A nanobody against a TfoX/Sxy family protein

The nanobody covered a surface where strands met helices on its target, a TfoX/Sxy family protein from Betaproteobacteria. Both elements exposed hydrophobic side chains, with polar and charged groups around them. All structures and outcomes described here came from computer prediction and scoring of the interface, not from measurement.

Target sequence: MTFVHGLRVRGMFSGYGIFQEDCMFALIIADQLYFKADATTRIAFEAKGLHPFTYAARGKLVEVQYFEAPPEVFDEIDAMRLWVNKALLAAIGARKPKKASLDLTPH

Starting nanobody: QVQLVESGGGLVQAGGSLRLSCAASGAFFELINMTWFRQAPGKEREFVAAVKGVGGSTTYLPSVKGRFTISRDNAKNTVYLQMSSLKPEDTAVYYCGGGFVGAARYGGRVAYWGQGTQVTVSS

Folding the sequences together gives this model.
Amino acid sequence: MTFVHGLRVRGMFSGYGIFQEDCMFALIIADQLYFKADATTRIAFEAKGLHPFTYAARGKLVEVQYFEAPPEVFDEIDAMRLWVNKALLAAIGARKPKKASLDLTPH
Amino acid sequence: QVQLVESGGGLVQAGGSLRLSCAASGAFFELINMTWFRQAPGKEREFVAAVKGVGGSTTYLPSVKGRFTISRDNAKNTVYLQMSSLKPEDTAVYYCGGGFVGAARYGGRVAYWGQGTQVTVSS
């Protein structure tokens, strides 16, 4: 993937989901960016000391498979591209894209 | 990198209107919070208006609230500042700035700047 185009943003509980063609690959919660990870890419986040988004529900801490964006993505567009691509691959591998009335991304 | 180019400045009489544009090139515009700043001669740069990339919420300098409107068109990678009821004290160089959502946590707020466009309001 040489260029990510047609990103969509949707409101979710206390944040926003970021989608490419109905496939959510990132979250924004409390103005922080998190990327979808899988069992393989999780290692790359953890190696950089990055943590998953965690919230309290029913007295328990729940981790989701979305990790803090590495700081370099905010200053280096090539880093943003790299980590967005990792997140997209993780999201595609984790689930099928849904065919929904909300699929308004350009092709 | 992201490049920002402002346009639409000029000379206008008090009470008049101008629309500034800031065209962005590069990727991920939808994730970039866009801000207008201004700097008058002999003064520090001051915040004018901002629009978040995600959620689209807007914030204004109190002295321009109700007179200026910030908006964004993600399809055109462009942010606008509609200025009306202009006053001589609005005279300044107006700058467009951008920063990715999440950047403020790491000390980076505005990573990309335009070169500015002059707005002059005559009495």

Residues were numbered sequentially along each chain, not by an antibody scheme. In the binder's CDR1 loop, Phe28 lay against target Val4, Ile77, Met80, Arg81 and Val84, while Leu31 met Leu7 and Ile18. Val54 of CDR2 rested on the strands. CDR3 gathered Phe100, Ala103 and Tyr106 around target Phe74 and made polar contacts with Asp31, Gln32 and Glu68. Each trial was built on and compared with the best design so far, called the reference.

Trial 1, Leu31→Ser in CDR1, was far inferior by the score. The leucine had packed against target Leu7 and Ile18, and the serine variant could not be placed reliably on the target. A small hydroxyl side chain was probably poor cover for this nonpolar patch.

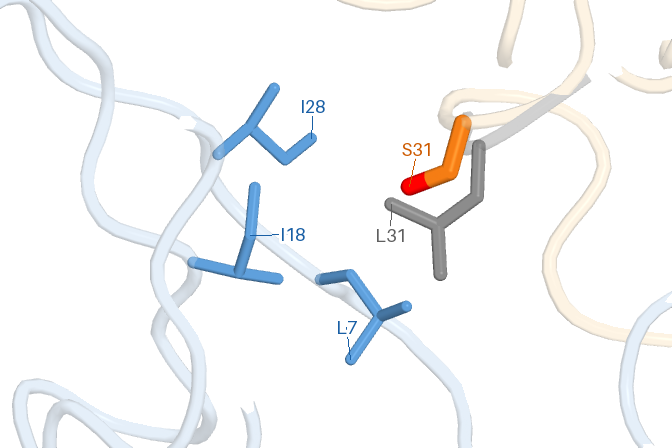
Leu31→Ser overlaid on the earlier pose near target Leu7, Ile18 and Ile28, with the old side chain gray, the new one orange and target residues blue. Dashes in these pictures mark polar contacts in a single prediction; a bond that most other predictions lack is treated as absent in the text.

Trial 2 combined Glu30→Ser in CDR1 with Ala103→Leu in CDR3 and was expected to reduce affinity sharply. Glu30 had only grazed target Leu7, whereas Ala103 had sat against Phe74. No dependable binding mode emerged. Leucine may have crowded the aromatic ring, but the two swaps were not separated.

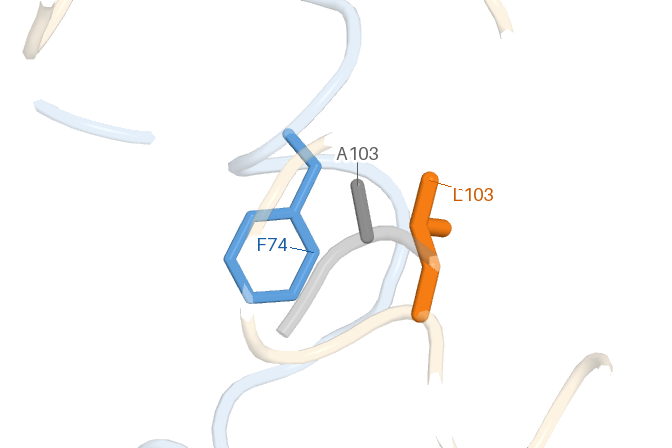
Ala103→Leu beside target Phe74.

In trial 3, the CDR3 swaps Phe100→Tyr and Gly102→Met gave a design predicted to bind much more weakly. Phe100 had contacted target Phe74, Ile77 and Met80, and Gly102 had shared a backbone hydrogen bond with target Asp31. The variant's placement was uncertain, so either the added hydroxyl or the loss of a compact, flexible glycine could have been responsible.

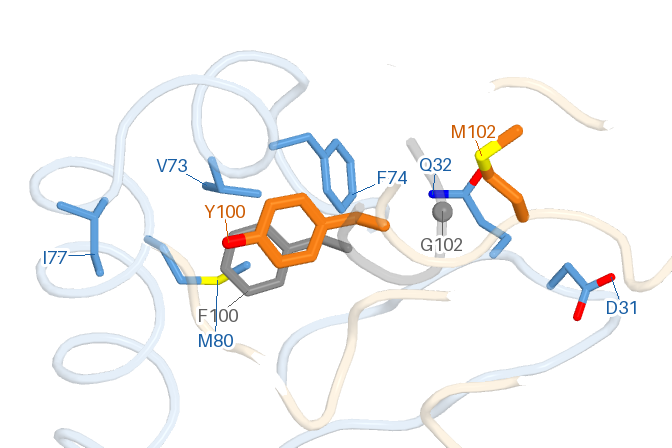
Phe100→Tyr and Gly102→Met among target Asp31, Gln32, Phe74, Ile77 and Met80.

Trial 4 made Ala103→Ile alone and was inferior by the score. Like alanine, isoleucine packed against target Phe74, so the larger side chain found no new partner. This suggested a close fit in which a methyl group sufficed and branched bulk was awkward.

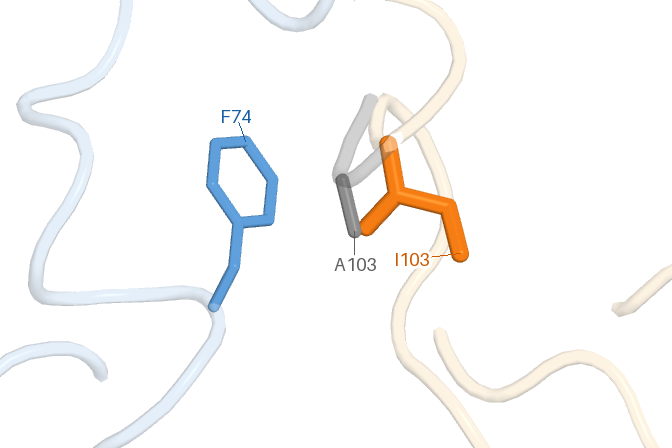
Ala103→Ile beside target Phe74.

Trial 5, Val110→Ile in CDR3, left predicted affinity essentially unchanged, and the starting design remained the reference. Neither side chain touched the target consistently, which fitted a neutral result. Binder Phe100 lost its contact with target Ile77 at no evident cost.

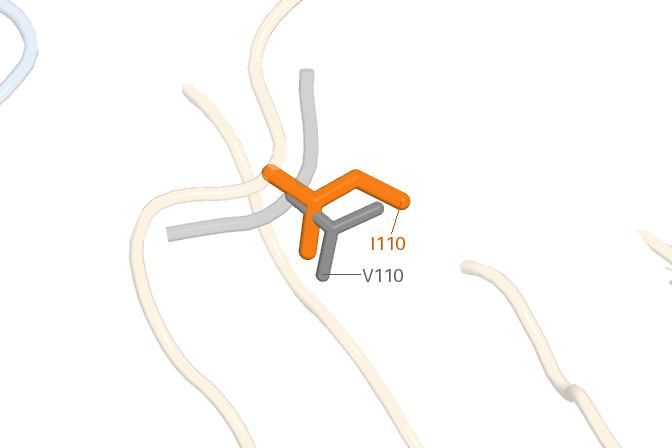
Val110→Ile, with no target residue near enough to be drawn.

Trial 6 paired Phe100→Val with Arg105→Tyr in CDR3 and was far inferior by the score. Arg105 had lain against target Gln32, hydrogen-bonded to it and formed a salt bridge with Glu68. Tyrosine lacked the charge for that bridge, and valine offered the target helices less surface than phenylalanine. Either loss might explain why no reliable complex was predicted.

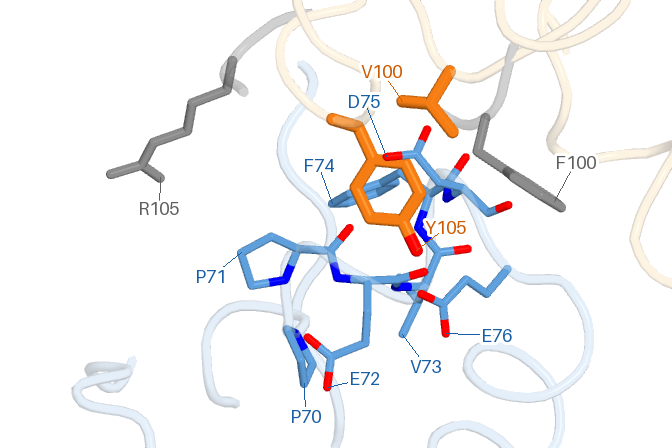
Phe100→Val and Arg105→Tyr overlaid on the earlier pose, beside the target segment from Pro70 to Glu76.

Trial 7, Leu31→Met in CDR1 with Val101→Arg in CDR3, was expected to reduce affinity greatly. Leu31 had covered target Leu7 and Ile18, and Val101 had met Ile28 and Asp31. The variant had no well-defined position on the target. Despite the nearby aspartate, a long charged arginine may have fitted poorly against Ile28, although the methionine could also have contributed.

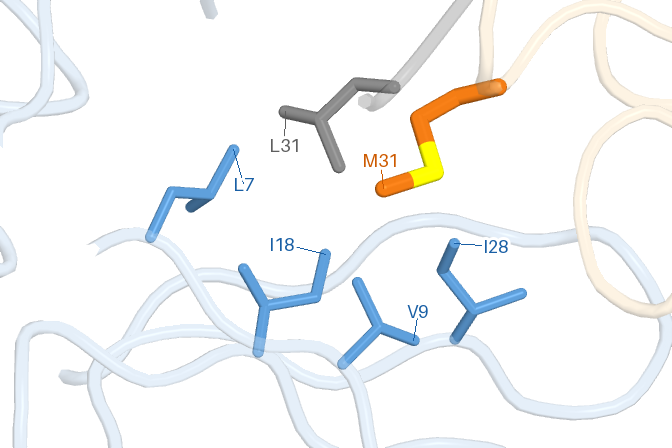
Leu31→Met near target Leu7, Val9, Ile18 and Ile28.

In trial 8, Tyr112→Asn at the end of CDR3 gave a design predicted to bind far more weakly. The tyrosine had merely brushed target Asp75, yet without it the binder could not be positioned with confidence. The contacts did not explain so large an effect; the ring may have supported the shape of the loop.

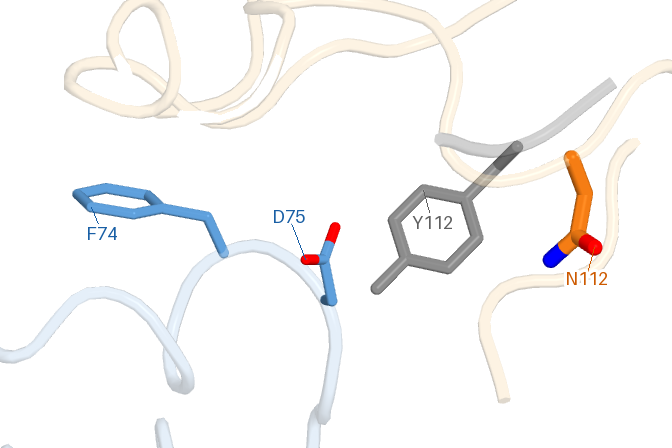
Tyr112→Asn overlaid on the earlier pose near target Phe74 and Asp75.

Trial 9 made the adjacent swaps Gly102→Ala and Ala103→Leu and was far inferior by the score. The original pair had supplied the backbone hydrogen bond to target Asp31 and packing against Phe74. No trustworthy pose remained, perhaps because this stretch of CDR3 ran too close to the target to accept the added volume.

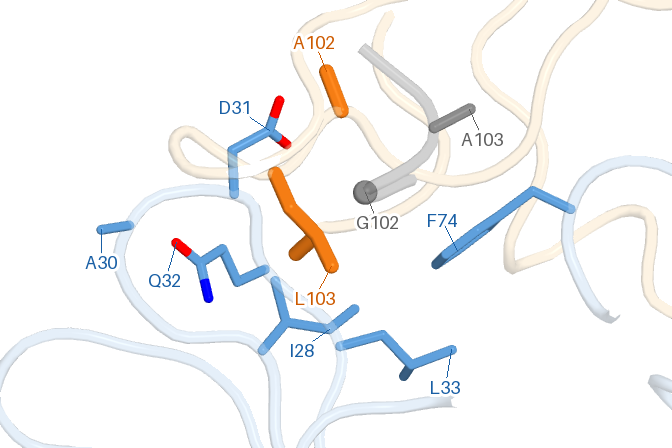
Gly102→Ala and Ala103→Leu overlaid on the earlier pose near target Ile28, Asp31, Leu33 and Phe74.

Trial 10, Val54→Ile in CDR2 with Ala103→Leu, was expected to reduce affinity. Ile54 kept the valine's contacts with target Val9, Tyr16 and Ile28, and Leu103 still met Phe74, while binder Phe100 lost Ile77. Extra bulk again reached no new partner. Since Leu103 allowed a defined pose here, its companion swaps probably contributed to the larger losses in trials 2 and 9.

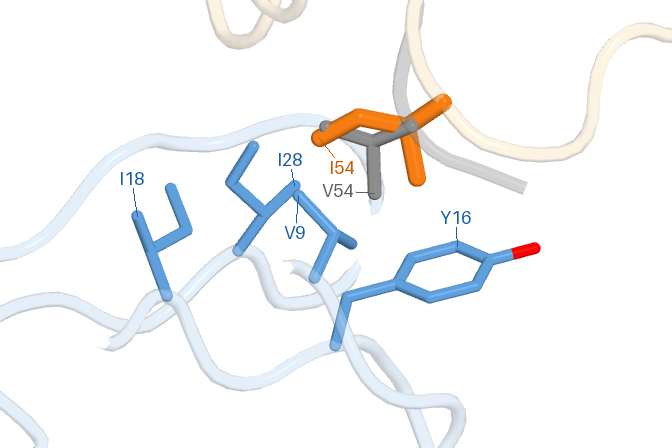
Val54→Ile among target Val9, Tyr16, Ile18 and Ile28.

Trial 11 combined Ala27→Asp in CDR1 with Val110→Ile and was superior by the score, so both swaps entered the reference. Ala27 had made only glancing contact with target Ile77 and Arg81, whereas Asp27 formed a salt bridge with Arg81. Ile110 again made no lasting contact, and binder Phe100 again lost Ile77. Because Val110→Ile alone had been neutral, the new charge pair was the likely source of the gain.

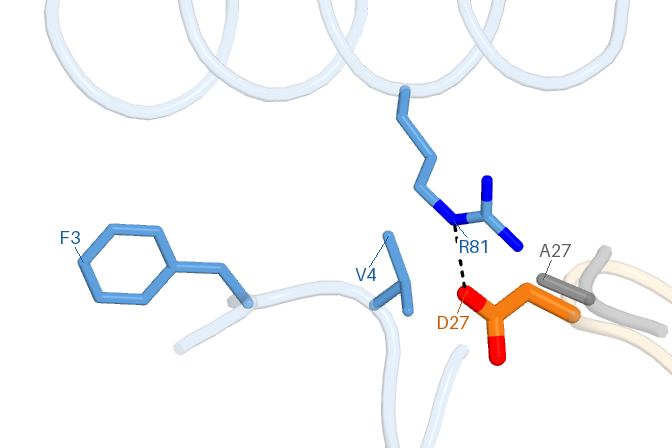
Ala27→Asp near target Phe3, Val4 and Arg81.

In trial 12, Leu31→Val with Tyr112→Phe gave a design predicted to bind more weakly than the new reference. The shorter valine retained target Ile18 but no longer reached Leu7. Phe112 lacked the tyrosine's faint contacts with target Asp75, Glu76 and Ile77. Both conservative swaps thus trimmed the interface, and their shares of the loss were unresolved.

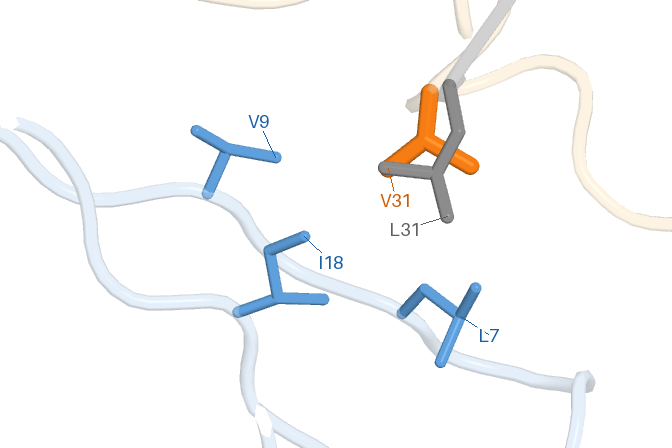
Leu31→Val near target Leu7, Val9 and Ile18.

Trial 13, Phe28→Ser with Leu31→Asn, was expected to reduce affinity severely. In the reference, Phe28 had nestled among target Val4, Leu7, Ile77, Met80, Arg81 and Val84, with Leu31 alongside on Leu7 and Ile18. The variant yielded no convincing complex, presumably because small polar groups had replaced the main hydrophobic contacts of CDR1.

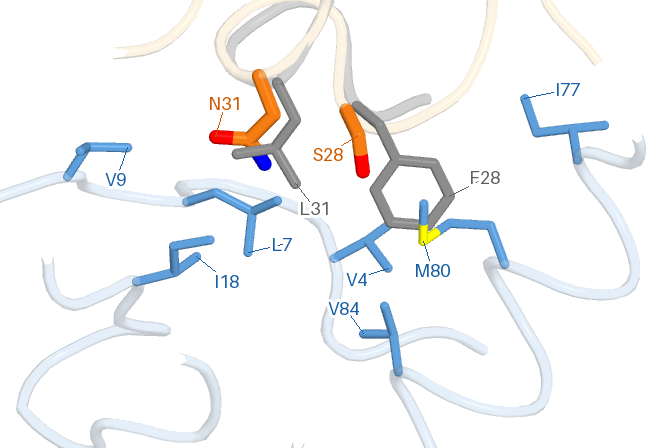
Phe28→Ser and Leu31→Asn overlaid on the earlier pose near target Val4, Leu7, Ile18, Ile77, Met80 and Val84.

Trial 14, Gly108→Lys in CDR3, gave a design predicted to bind more tightly, which became the reference. Glycine had made no steady contact, but lysine lay against target Asp75 and formed a salt bridge with it. Its length and charge appeared well matched to this acidic spot. Elsewhere, binder Glu30 gained packing with target Leu7, Phe100 recovered Ile77, and Arg105 hydrogen-bonded to Gln32. The previous reference's backbone hydrogen bonds from binder Gly102 to target Leu33 and from binder Ala104 to target Asp31 disappeared, as did packing between the latter pair, suggesting that the loop had resettled.

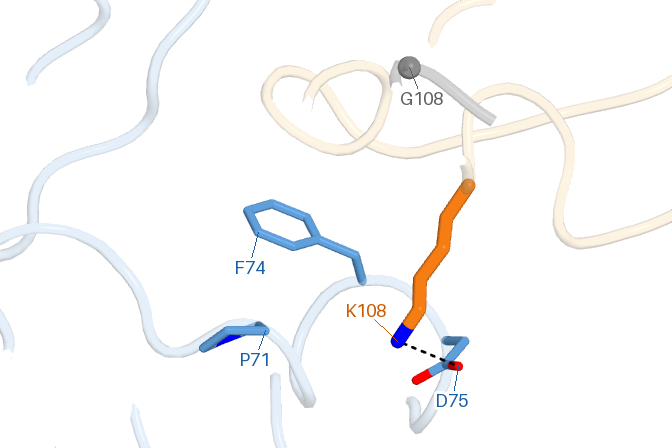
Gly108→Lys near target Pro71, Phe74 and Asp75, with the old binder overlaid on the new pose.

Trial 15 joined Asn33→Asp in CDR1 to the reversal Lys108→Gly and was inferior by the score. Binder position 33 had no consistent target contact in either form. Removing the lysine erased its packing and salt bridge with target Asp75, and binder Phe100 lost Ile77 once more. This agreed with trial 14, although an effect of the new aspartate could not be excluded.

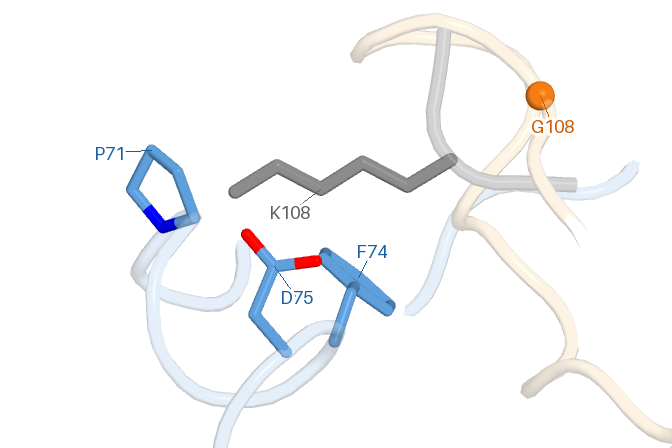
Lys108→Gly near target Pro71, Phe74 and Asp75.

Trial 16, Tyr112→Glu, was expected to reduce affinity. The tyrosine had skimmed the target from Phe74 to Ile77, while glutamate held no contact. Binder Lys108 gained packing with target Phe74, and Phe28 lost Val4. A negative charge may have been unwelcome near target Asp75 and Glu76, but the losses with asparagine and, less clearly, phenylalanine pointed to a role for tyrosine itself.

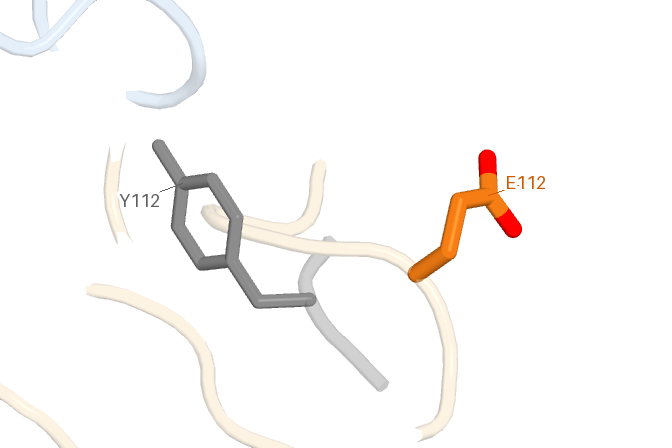
Tyr112→Glu with the old binder overlaid on the new pose and no target residue near enough to be drawn.

Trial 17 combined Ile32→Met in CDR1 with Phe100→Tyr and was expected to enhance affinity, so both swaps were kept. Binder position 32 made no steady target contact before or after, and Tyr100 retained the packing against Phe74, Ile77 and Met80. Binder Val101 gained contact with target Asp31, Arg105 a salt bridge with Glu68, and Tyr112 packing with Asp75. In CDR1, Phe28 lost target Val4, and Glu30 and Leu31 lost Leu7. Contact seemed to shift toward CDR3, though neither swap could be credited alone. The result also made Gly102→Met the likelier cause of the loss in trial 3.

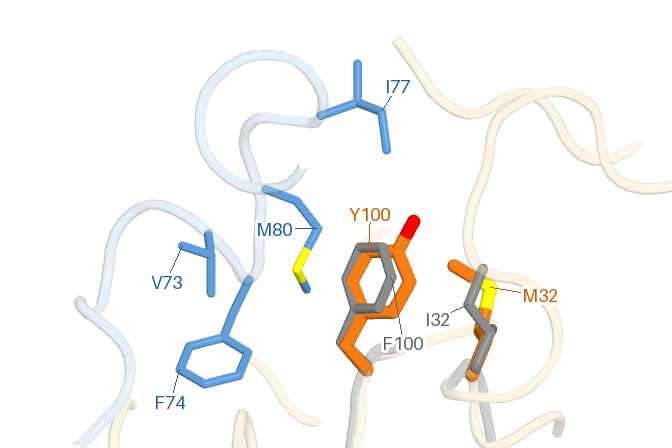
Phe100→Tyr and Ile32→Met, with target Val73, Phe74, Ile77 and Met80.

The design from trial 17 was the best overall. It carried Ala27→Asp, Ile32→Met, Phe100→Tyr, Gly108→Lys and Val110→Ile, was far superior to the starting nanobody by the score, and had a confidently predicted interface.

Final nanobody: QVQLVESGGGLVQAGGSLRLSCAASGDFFELMNMTWFRQAPGKEREFVAAVKGVGGSTTYLPSVKGRFTISRDNAKNTVYLQMSSLKPEDTAVYYCGGGYVGAARYGKRIAYWGQGTQVTVSS

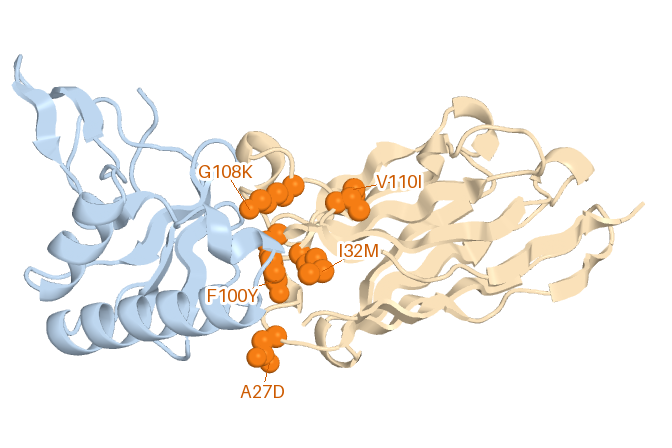
The whole final complex, with the target pale blue, the binder pale orange and side chains that differ from the start shown as orange spheres.

Against this target, the predictions favored a closely fitted hydrophobic core bordered by complementary charges. Binder Phe28 covered the target helix bearing Ile77, Met80 and Val84, while the aliphatic Leu31, Val54 and Val101 covered the strand residues Tyr16, Ile18 and Ile28. Target Phe74 was best enclosed by an aromatic ring at binder position 100, a small alanine at 103 and Tyr106, which was never varied. Around this core, the preferred binder placed an acid at 27 opposite target Arg81, arginine at 105 opposite Gln32 and Glu68, and lysine at 108 opposite Asp75.

The predictions disfavored small polar groups in place of the CDR1 hydrophobic contacts, added bulk at binder positions 102 and 103, and replacement of Tyr112 despite its peripheral position. Some of that evidence came only from paired swaps. The most readily explained gains came from giving a small, scarcely engaged binder residue a charge opposite to that of its target neighbor.